The target is the C-terminal domain of the capsular polysaccharide assembling protein CapF from Thermodesulfobacteriota. The binding site is a largely hydrophobic surface built from β-strands and neighboring loops, with charged residues along its margins.

Target sequence: MNQGKSQIITKLLEEISGEIVPIYSDERGQVRDFGCISVEGLHVVEMKSGSARGNHVHDRDEIMCVIGGSGICEINVEDETTHKKESIIVEGDMKAYRIRAGIRHIVRNIGNKTFYLVCFCEKS

The starting binder is a 92-residue minibinder: KSYEITIKLGDEEHTYKITKKNFKKVMKKIAKIVLKNASKKKRKRFKKVFKVLKKIFKDFNDDEDLEAAVILFLIVVKAFFKVSVRMKKKKS

In silico complex, binder last:
């Protein structure tokens, strides 16, 4: 489903909803094999209305899943080297984003309902 | 739509069929199995995250929500436990 406004996919922030774990397909059907992914640093963040979290940089890519449906999540990113900035509004539920290493990010709840973040890094 | 989940934990292999109707029940069954021999610290940490997931996954609007929820739940399980996980889509 396309979101109400144009979908924004950038090198700084990549939406990967539905493709967090690769699909292998053949004539028999589709399989997701979680053996190709190893997860570390997993944490869950409660984002109350009006709150903001982050404003930090990681040395590894981070996968961030936005969950909770009714909230309005704003993600602000900045490349610490080039100072290129981007932001998106996450509409909908169960959206996942890859935040590239070296990218400063801030997540804001600009709606009036709580949502949650599930964040982790891929090991290796 | 439905999904088949296979979880290998030590010498045991468990297979579940997941639909919108039974996802919560299956999540609880899987949690029970992986927590059976978990340390006190790991049990406490996992239960805290699991409680939030149960709250979040109480309703589904479409099949994409279910697939994403299943994937996310399995990622959490794999993050906490030494298990092998596979997910098959039962559409064909």
């Amino acid at each position: 489903m396309n979101q109400g406004k144009s979908q924004i996919i950038t090198k700084l922030l990549e939406e990967i909803s539905g493709e967090i774990v690769p699909i292998y397909s053949d004539e028999r059907g589709q399989v997701r094999d979680f053996g190709c992914i190893s997860v570390e640093g997993l944490h869950v963040v409660e984002m109350k209305s009006g709150s903001a979290r982050g404003n930090h940089v990681h040395d590894r890519d981070e996968i961030m899943c936005v969950i909770g449906g009714s909230g309005i999540c704003e993600i602000n990113v900045e490349d610490e080297t080039t100072h290129k900035k981007e932001s998106i509004i996450v509409e909908g539920d169960m959206k996942a984003y890859r935040i590239r290493a070296g990218i400063r990010h801030i997540v804001r709840n600009i709606g009036n309902k709580t949502f949650y973040l599930v964040c982790f890094c891929e090991k290796s | 739509k439905s999904y088949e989940i296979t979880i290998k934990l030590g010498d045991e292999e468990h297979t579940y069929k997941i639909t919108k109707k039974n996802f919560k029940k299956v999540m609880k069954k899987i949690a029970k199995i992986v927590l059976k021999n978990a340390s006190k610290k790991k049990r406490k940490r996992f239960k805290k995250v699991f409680k939030v997931l149960k709250k979040i996954f109480k309703d589904f609007n479409d099949d994409e929500d279910l697939e994403a929820a299943v994937i996310l739940f399995l990622i959490v399980v794999k993050a906490f436990f030494k298990v092998s996980v596979r997910m098959k889509k039962k559409k064909s």

The binder's second helix lies against target Val44, Ile67 and Tyr116, and its third helix runs across target Phe34, Leu42 and Met94. Near its C-terminus, the binder pairs backbone to backbone with the target between Gln30 and Phe34. All complexes here are computer models, so both the structures and the binding outcomes are predicted rather than measured. Each variant alters the binder and is compared with the baseline, the best design up to that point.

Val49Trp/Val52Trp/Ile56Met is predicted to weaken binding. In the starting design, both valines rest on target Val44, while Val52 and Ile56 touch target Tyr116. The variant cannot be placed reliably. Two tryptophans on one helix face may be too bulky, although the substitutions cannot be judged separately.

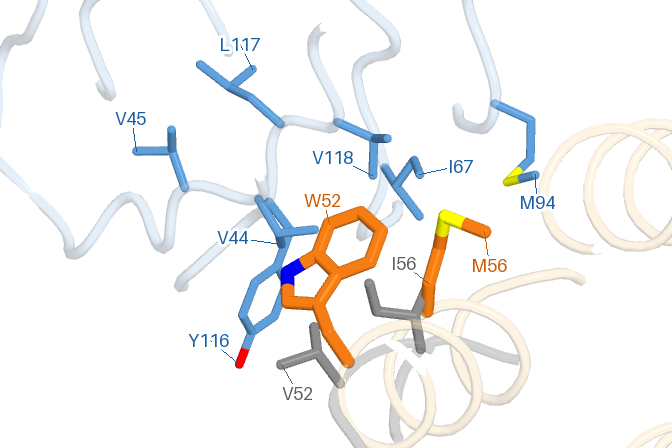
Ile56Met and Val52Trp are laid onto the earlier pose near target Val44, Ile67 and Tyr116, with old side chains gray, new ones orange and target residues blue. Throughout, dashed lines are the polar contacts of just the one model drawn; the description keeps to bonds found in a majority of the models.

Ile56Ala is predicted to strengthen binding greatly and becomes the baseline. Isoleucine touched target Ile67 and Tyr116, and alanine keeps only Ile67. On the third helix, Leu72 gains target Cys65 and Ile71 gains target Ser17. The smaller side chain may let the helices settle more comfortably, so a residue that touches less can still give a better fit.

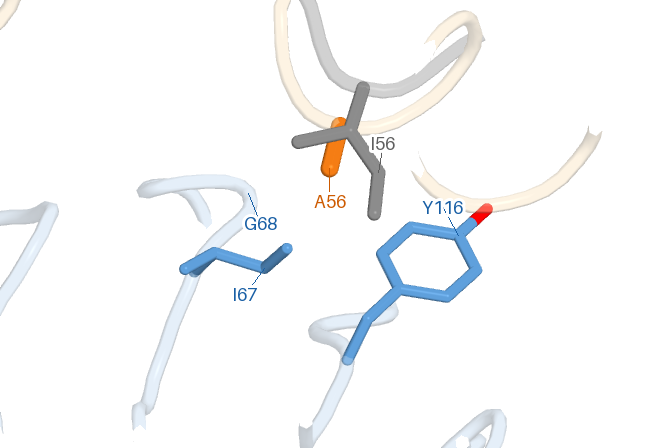
Ile56Ala is shown with target Ile67, Gly68 and Tyr116.

Lys78Phe is expected to hurt badly. The lysine lies along target Phe34, Gly35 and Ile37, and with phenylalanine the model finds no dependable binding arrangement. A rigid ring probably cannot follow this surface as a flexible, amine-tipped chain does.

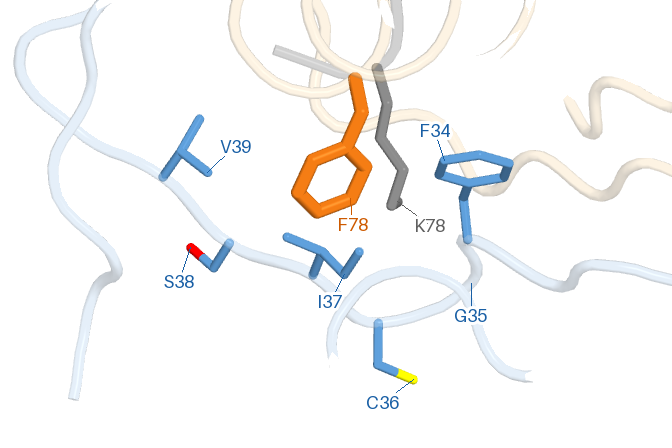
Lys78Phe is shown beside target Phe34, Gly35 and Ile37.

For Leu72Ala, the predicted effect is strongly negative. Leucine reaches target Cys65, Ile67 and Val118, whereas alanine reaches only Ile67, and binder Val49, Ala56 and Phe57 also lose contacts. Trimming here appears to leave a hydrophobic hollow unfilled.

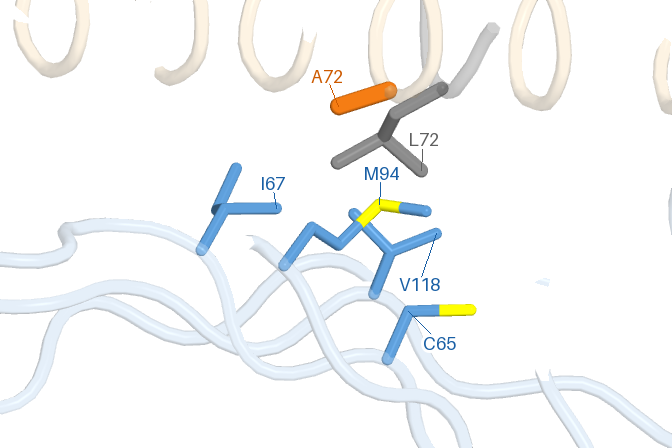
Leu72Ala is shown with target Cys65, Ile67 and Val118.

Leu72Phe is also expected to be a much weaker binder. The ring keeps target Cys65 and Ile67 but trades Val118 for Met94, while binder Ala56 comes away from Ile67. With both a smaller and a larger residue faring poorly, the hollow seems to select for leucine's size and shape.

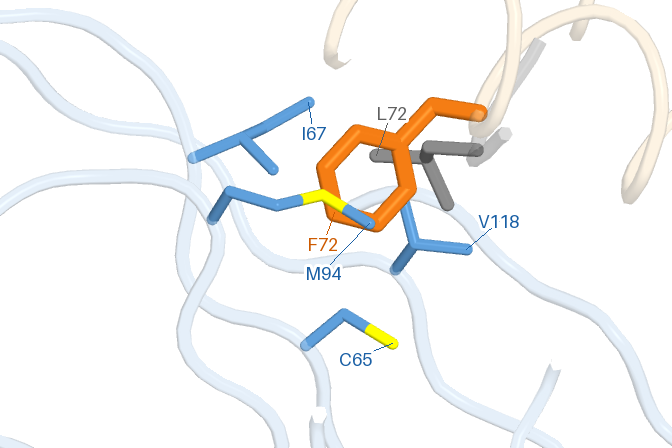
Leu72Phe is shown among target Cys65, Ile67, Met94 and Val118.

Lys55Ile/Glu67Trp/Ala79Ile is predicted to destabilize the complex severely. In the baseline, Lys55 touches target Tyr116, Glu67 forms a salt bridge with target Arg32, and Ala79 sits against target Leu42. No trustworthy pose emerges for the variant. Losing the charge pair or crowding Leu42 could each contribute.

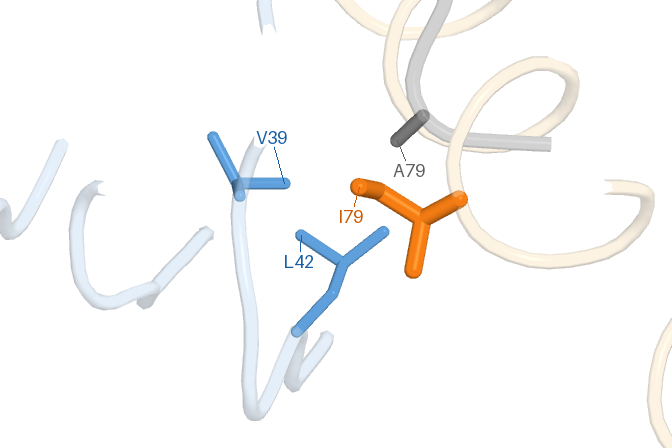
Ala79Ile is shown next to target Val39 and Leu42.

Ile71Val/Phe80Val/Met87Glu has a large negative predicted effect. Ile71 had covered target Arg32 and Phe34, Phe80 had grazed target Leu42, and Met87 had lain against Arg32 while hydrogen bonding to its backbone. Glutamate might seem a natural partner for that arginine, but all three substitutions remove hydrophobic surface, and the variant's placement is too uncertain to reveal any new pairing.

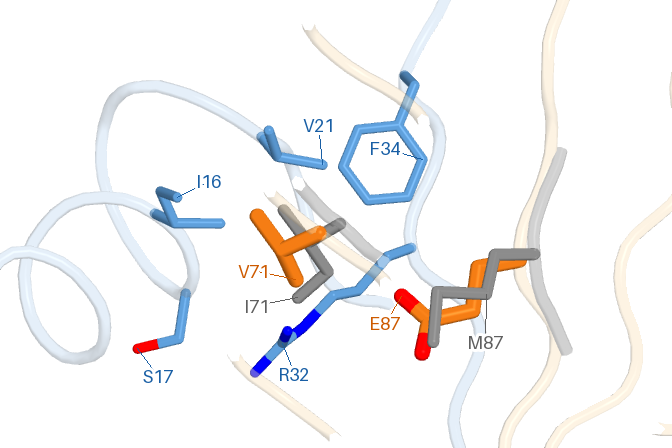
Ile71Val and Met87Glu are shown near target Ser17, Arg32 and Phe34.

Val52Phe/Ala56Leu/Met87Ile is predicted to weaken binding sharply. It adds bulk facing target Val44, Tyr116 and Ile67, and puts a branched residue beside target Arg32. Again the model cannot settle on a pose. The result fits a preference for a small residue at position 56, without isolating it.

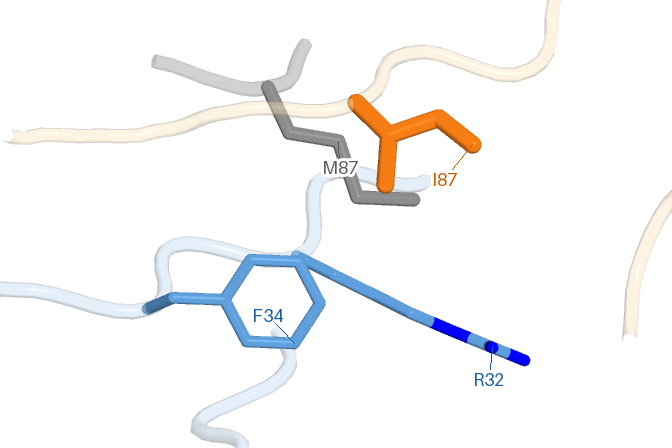
Met87Ile is shown with target Arg32 and Phe34.

Val52Ile/Asp65Asn is predicted to stabilize the complex, and both substitutions enter the baseline. Ile52 keeps valine's contacts with target Val44 and Tyr116 while adding just one carbon. Asp65 had rested on target Met94, and the neutral Asn65 instead hydrogen bonds to target Asp93, which an aspartate would tend to repel. The binder shifts, giving Lys55 a salt bridge to target Glu46 and Asp59 a hydrogen bond to Tyr116, though Asp59 also nears the like-charged Glu46. Either substitution could be responsible for the gain.

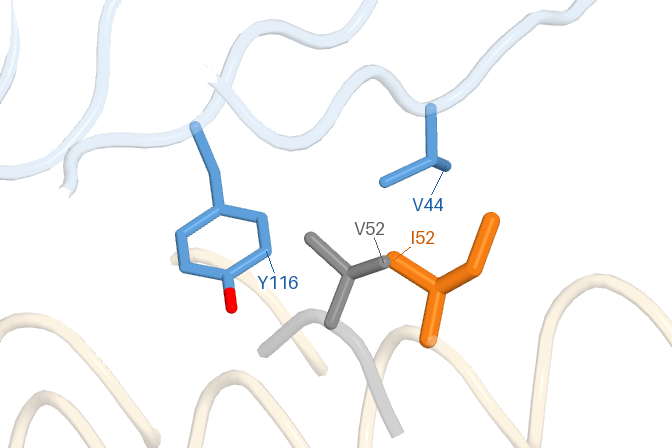
Val52Ile is shown against target Val44 and Tyr116.

Ser84His/Lys91Asn leaves predicted binding about the same, so the baseline stays. Serine only brushed the target, whereas His84 hydrogen bonds to target Asp33 and touches Gly35. Asn91 keeps the backbone bond to target Arg28 and adds one to the backbone of Glu27. These extra bonds in binder loops may do little more than replace bonds to water.

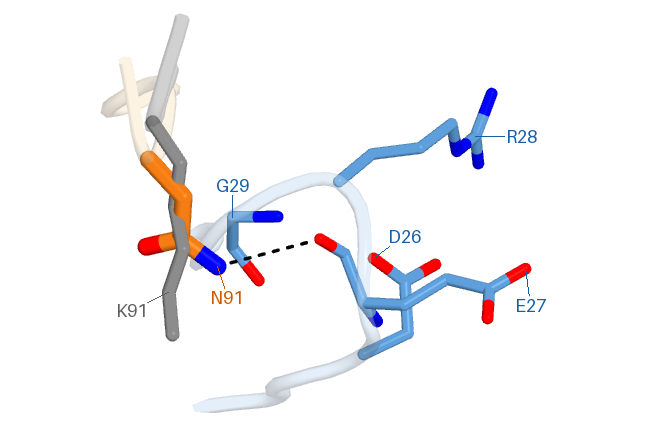
Lys91Asn is shown beside target Glu27, Arg28 and Gly29.

Phe60Ile/Ile75Val is expected to hurt. Phe60 had lain on target Ile67, Gly68 and Tyr116, but Ile60 makes no lasting contact. Val75 keeps target Phe34 and finds Phe120, giving up Val21, Cys65, Met94 and Val118. The binder moves and the Lys55 salt bridge breaks. Shrinking two hydrophobic residues together plausibly leaves too little packing.

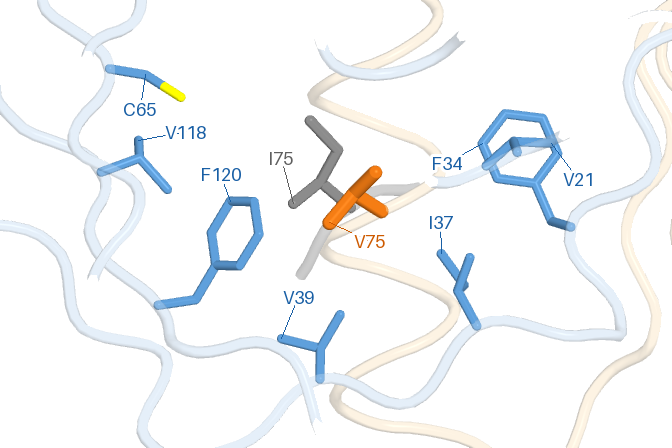
Ile75Val is shown with target Val21, Phe34, Val118 and Phe120.

Asp59Glu/Ile71Ala/Val85Pro is expected to be a weaker binder. Glu59 loses aspartate's hydrogen bond to target Tyr116, and Ala71 retains target Phe34 but no longer reaches Arg32 or Met94. Pro85 preserves valine's packing and backbone bond with Phe34, so the other two substitutions are likelier causes. The pose also shifts, parting Lys55 from target Glu46.

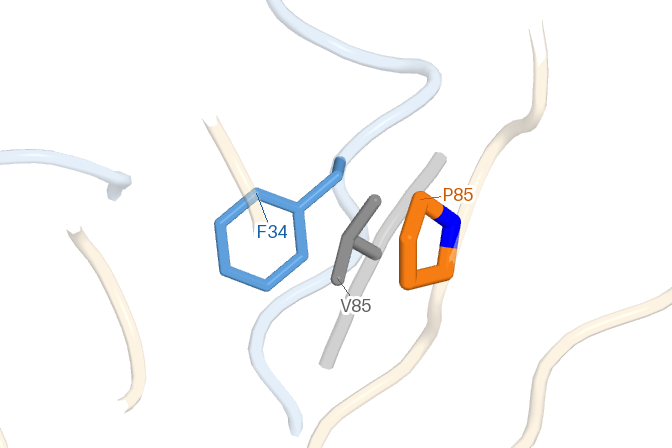
Val85Pro is shown against target Phe34.

With Lys55Phe/Lys82Arg, the predicted effect is heavily negative. Phe55 rests on target Tyr116 but cannot replace lysine's salt bridge to target Glu46. Lys82 had touched target Ser38, close to the like-charged Lys123, and Arg82 holds no consistent contact. As the binder repositions, Asp59 and Phe60 both lose Tyr116.

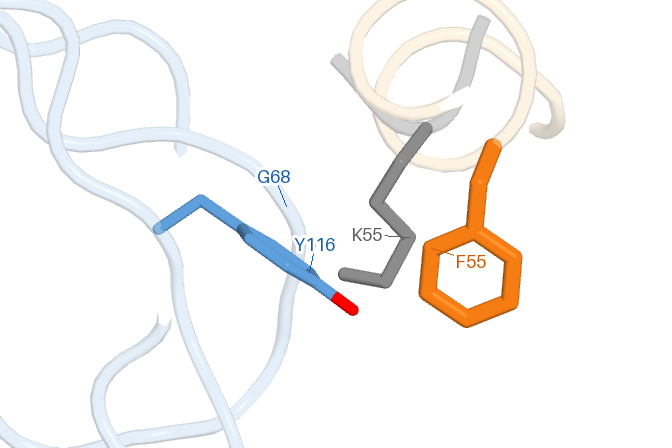
Lys55Phe is shown near target Gly68 and Tyr116, with the old binder laid onto the new pose.

Phe80Trp/Lys91Val is predicted to be roughly neutral and is not kept. Tryptophan touches target Leu42 as phenylalanine did, while Val91 loses the backbone bond to target Arg28. Position 91 has now gained and lost contacts with little predicted consequence, suggesting that it contributes little.

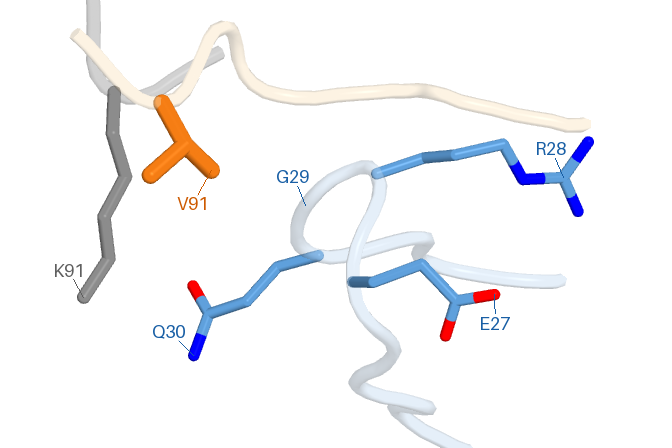
Lys91Val is shown near target Glu27, Arg28 and Gly29.

Lys55Tyr on its own is predicted to destabilize the complex substantially. Like phenylalanine, tyrosine exchanges the salt bridge with target Glu46 for packing on target Tyr116. The pose changes, and binder Ala56 and Asp59 lose Tyr116. This single substitution suggests that a ring is a poor replacement for a flexible positive side chain beside Glu46.

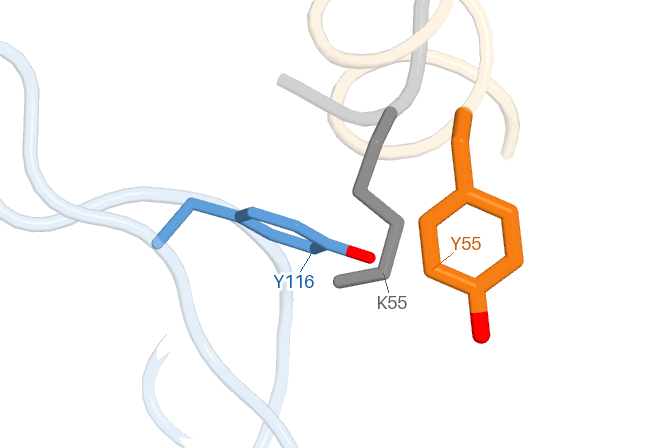
Lys55Tyr is shown beside target Tyr116, with the old binder laid onto the new pose.

Lys78Ile is predicted to weaken binding. In the current baseline, lysine both packs along target Phe34, Gly35 and Ile37 and hydrogen bonds to the backbone of Ile20 and Phe34. Isoleucine touches Phe34, Ile37 and Val39 in a shifted pose, but its side chain cannot donate hydrogen bonds. That shortcoming could also help explain the result with phenylalanine.

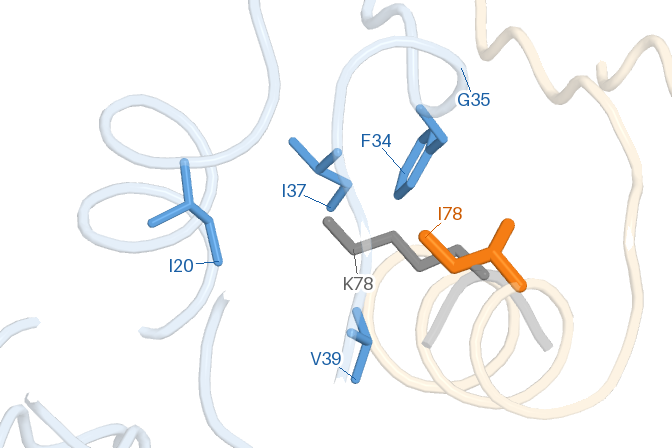
Lys78Ile is shown among target Ile20, Phe34, Ile37 and Val39.

For Ala68Tyr/Ile75Leu/Val85Pro the predicted effect is positive, and all three pass into the baseline. Ala68 scarcely reached target Ile67, but Tyr68 packs against target Ile20, Met94 and Lys95 and hydrogen bonds to the backbone of Val66 and Lys95. Leu75 lies on target Phe34 and Phe120, a narrower set than isoleucine touched, and Pro85 keeps its hold on Phe34. In the adjusted pose, binder Ala56 and Phe57 meet Ile67, while Asp59 leaves both Glu46 and Tyr116. Tyrosine filling unused space is an appealing explanation, but no variant tests it alone.

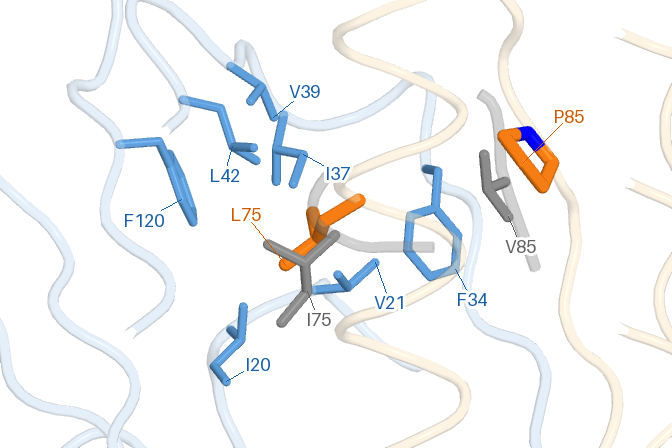
Ile75Leu and Val85Pro are shown with target Ile20, Phe34 and Phe120.

Glu67Lys/Leu72Val/Leu75Arg is expected to hurt, leaving the baseline in place. Lys67 turns the salt bridge with target Arg32 into a meeting of like charges, and Val72 keeps target Cys65 but swaps Ile67 for Val118. Arg75 makes extensive contacts, including a salt bridge to target Glu122, while binder Lys78 loses its bonds to the target backbone. Repulsion and a charge placed among hydrophobic residues may outweigh the new pairing.

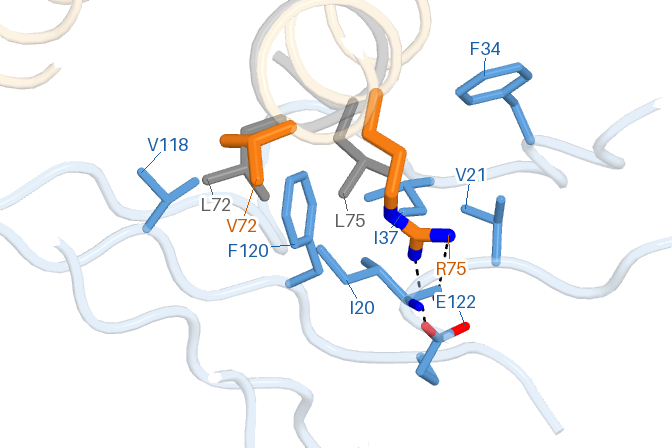
Leu75Arg and Leu72Val are shown near target Phe34, Val118, Phe120 and Glu122.

The best design overall carries Val52Ile/Ile56Ala/Asp65Asn/Ala68Tyr/Ile75Leu/Val85Pro. Its interface is modeled with confidence, and it is predicted to bind far more strongly than the starting design.

Final sequence: KSYEITIKLGDEEHTYKITKKNFKKVMKKIAKIVLKNASKKKRKRFKKVFKILKKAFKDFNDDENLEYAVILFLLVVKAFFKVSPRMKKKKS

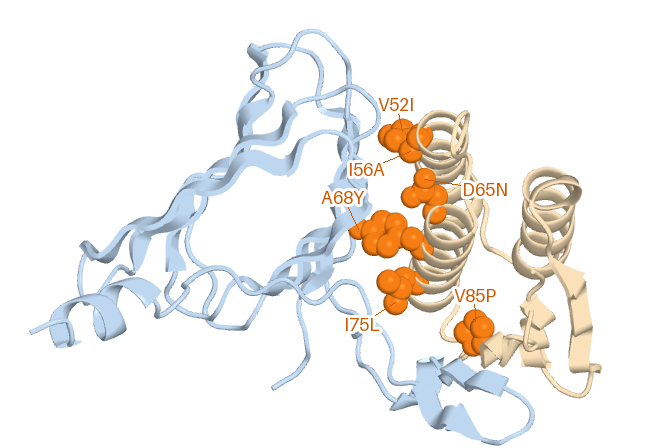
The final complex is shown with the target pale blue, the binder pale orange and the side chains that differ from the start as orange spheres.

Against this target, the predictions favor a closely fitted hydrophobic core. On the binder's second helix, that means modest aliphatic residues at 49 and 52 over target Val44, and alanine at 56 facing target Ile67 and Tyr116. On the third, it means leucine at 72 against target Cys65 and Ile67, with isoleucine at 71 and leucine at 75 around target Phe34. Tyrosine at 68, which combines packing with hydrogen bonds to the target backbone, is favored as part of a set, as is neutral asparagine at 65.

Around that core, the models prefer Lys55 paired with target Glu46, Lys78 reaching the target backbone near Phe34, and Glu67 opposite target Arg32. The best design also retains the backbone pairing of binder residues 85, 87 and 89. The predictions argue against aromatic bulk at 49 and 52, larger residues at 56, resizing Leu72, replacing either of those lysines with a hydrophobic residue, and facing Arg32 with a positive charge, though several of these were seen only in combination. Extra contacts from loop positions 84 and 91 bring no clear predicted benefit.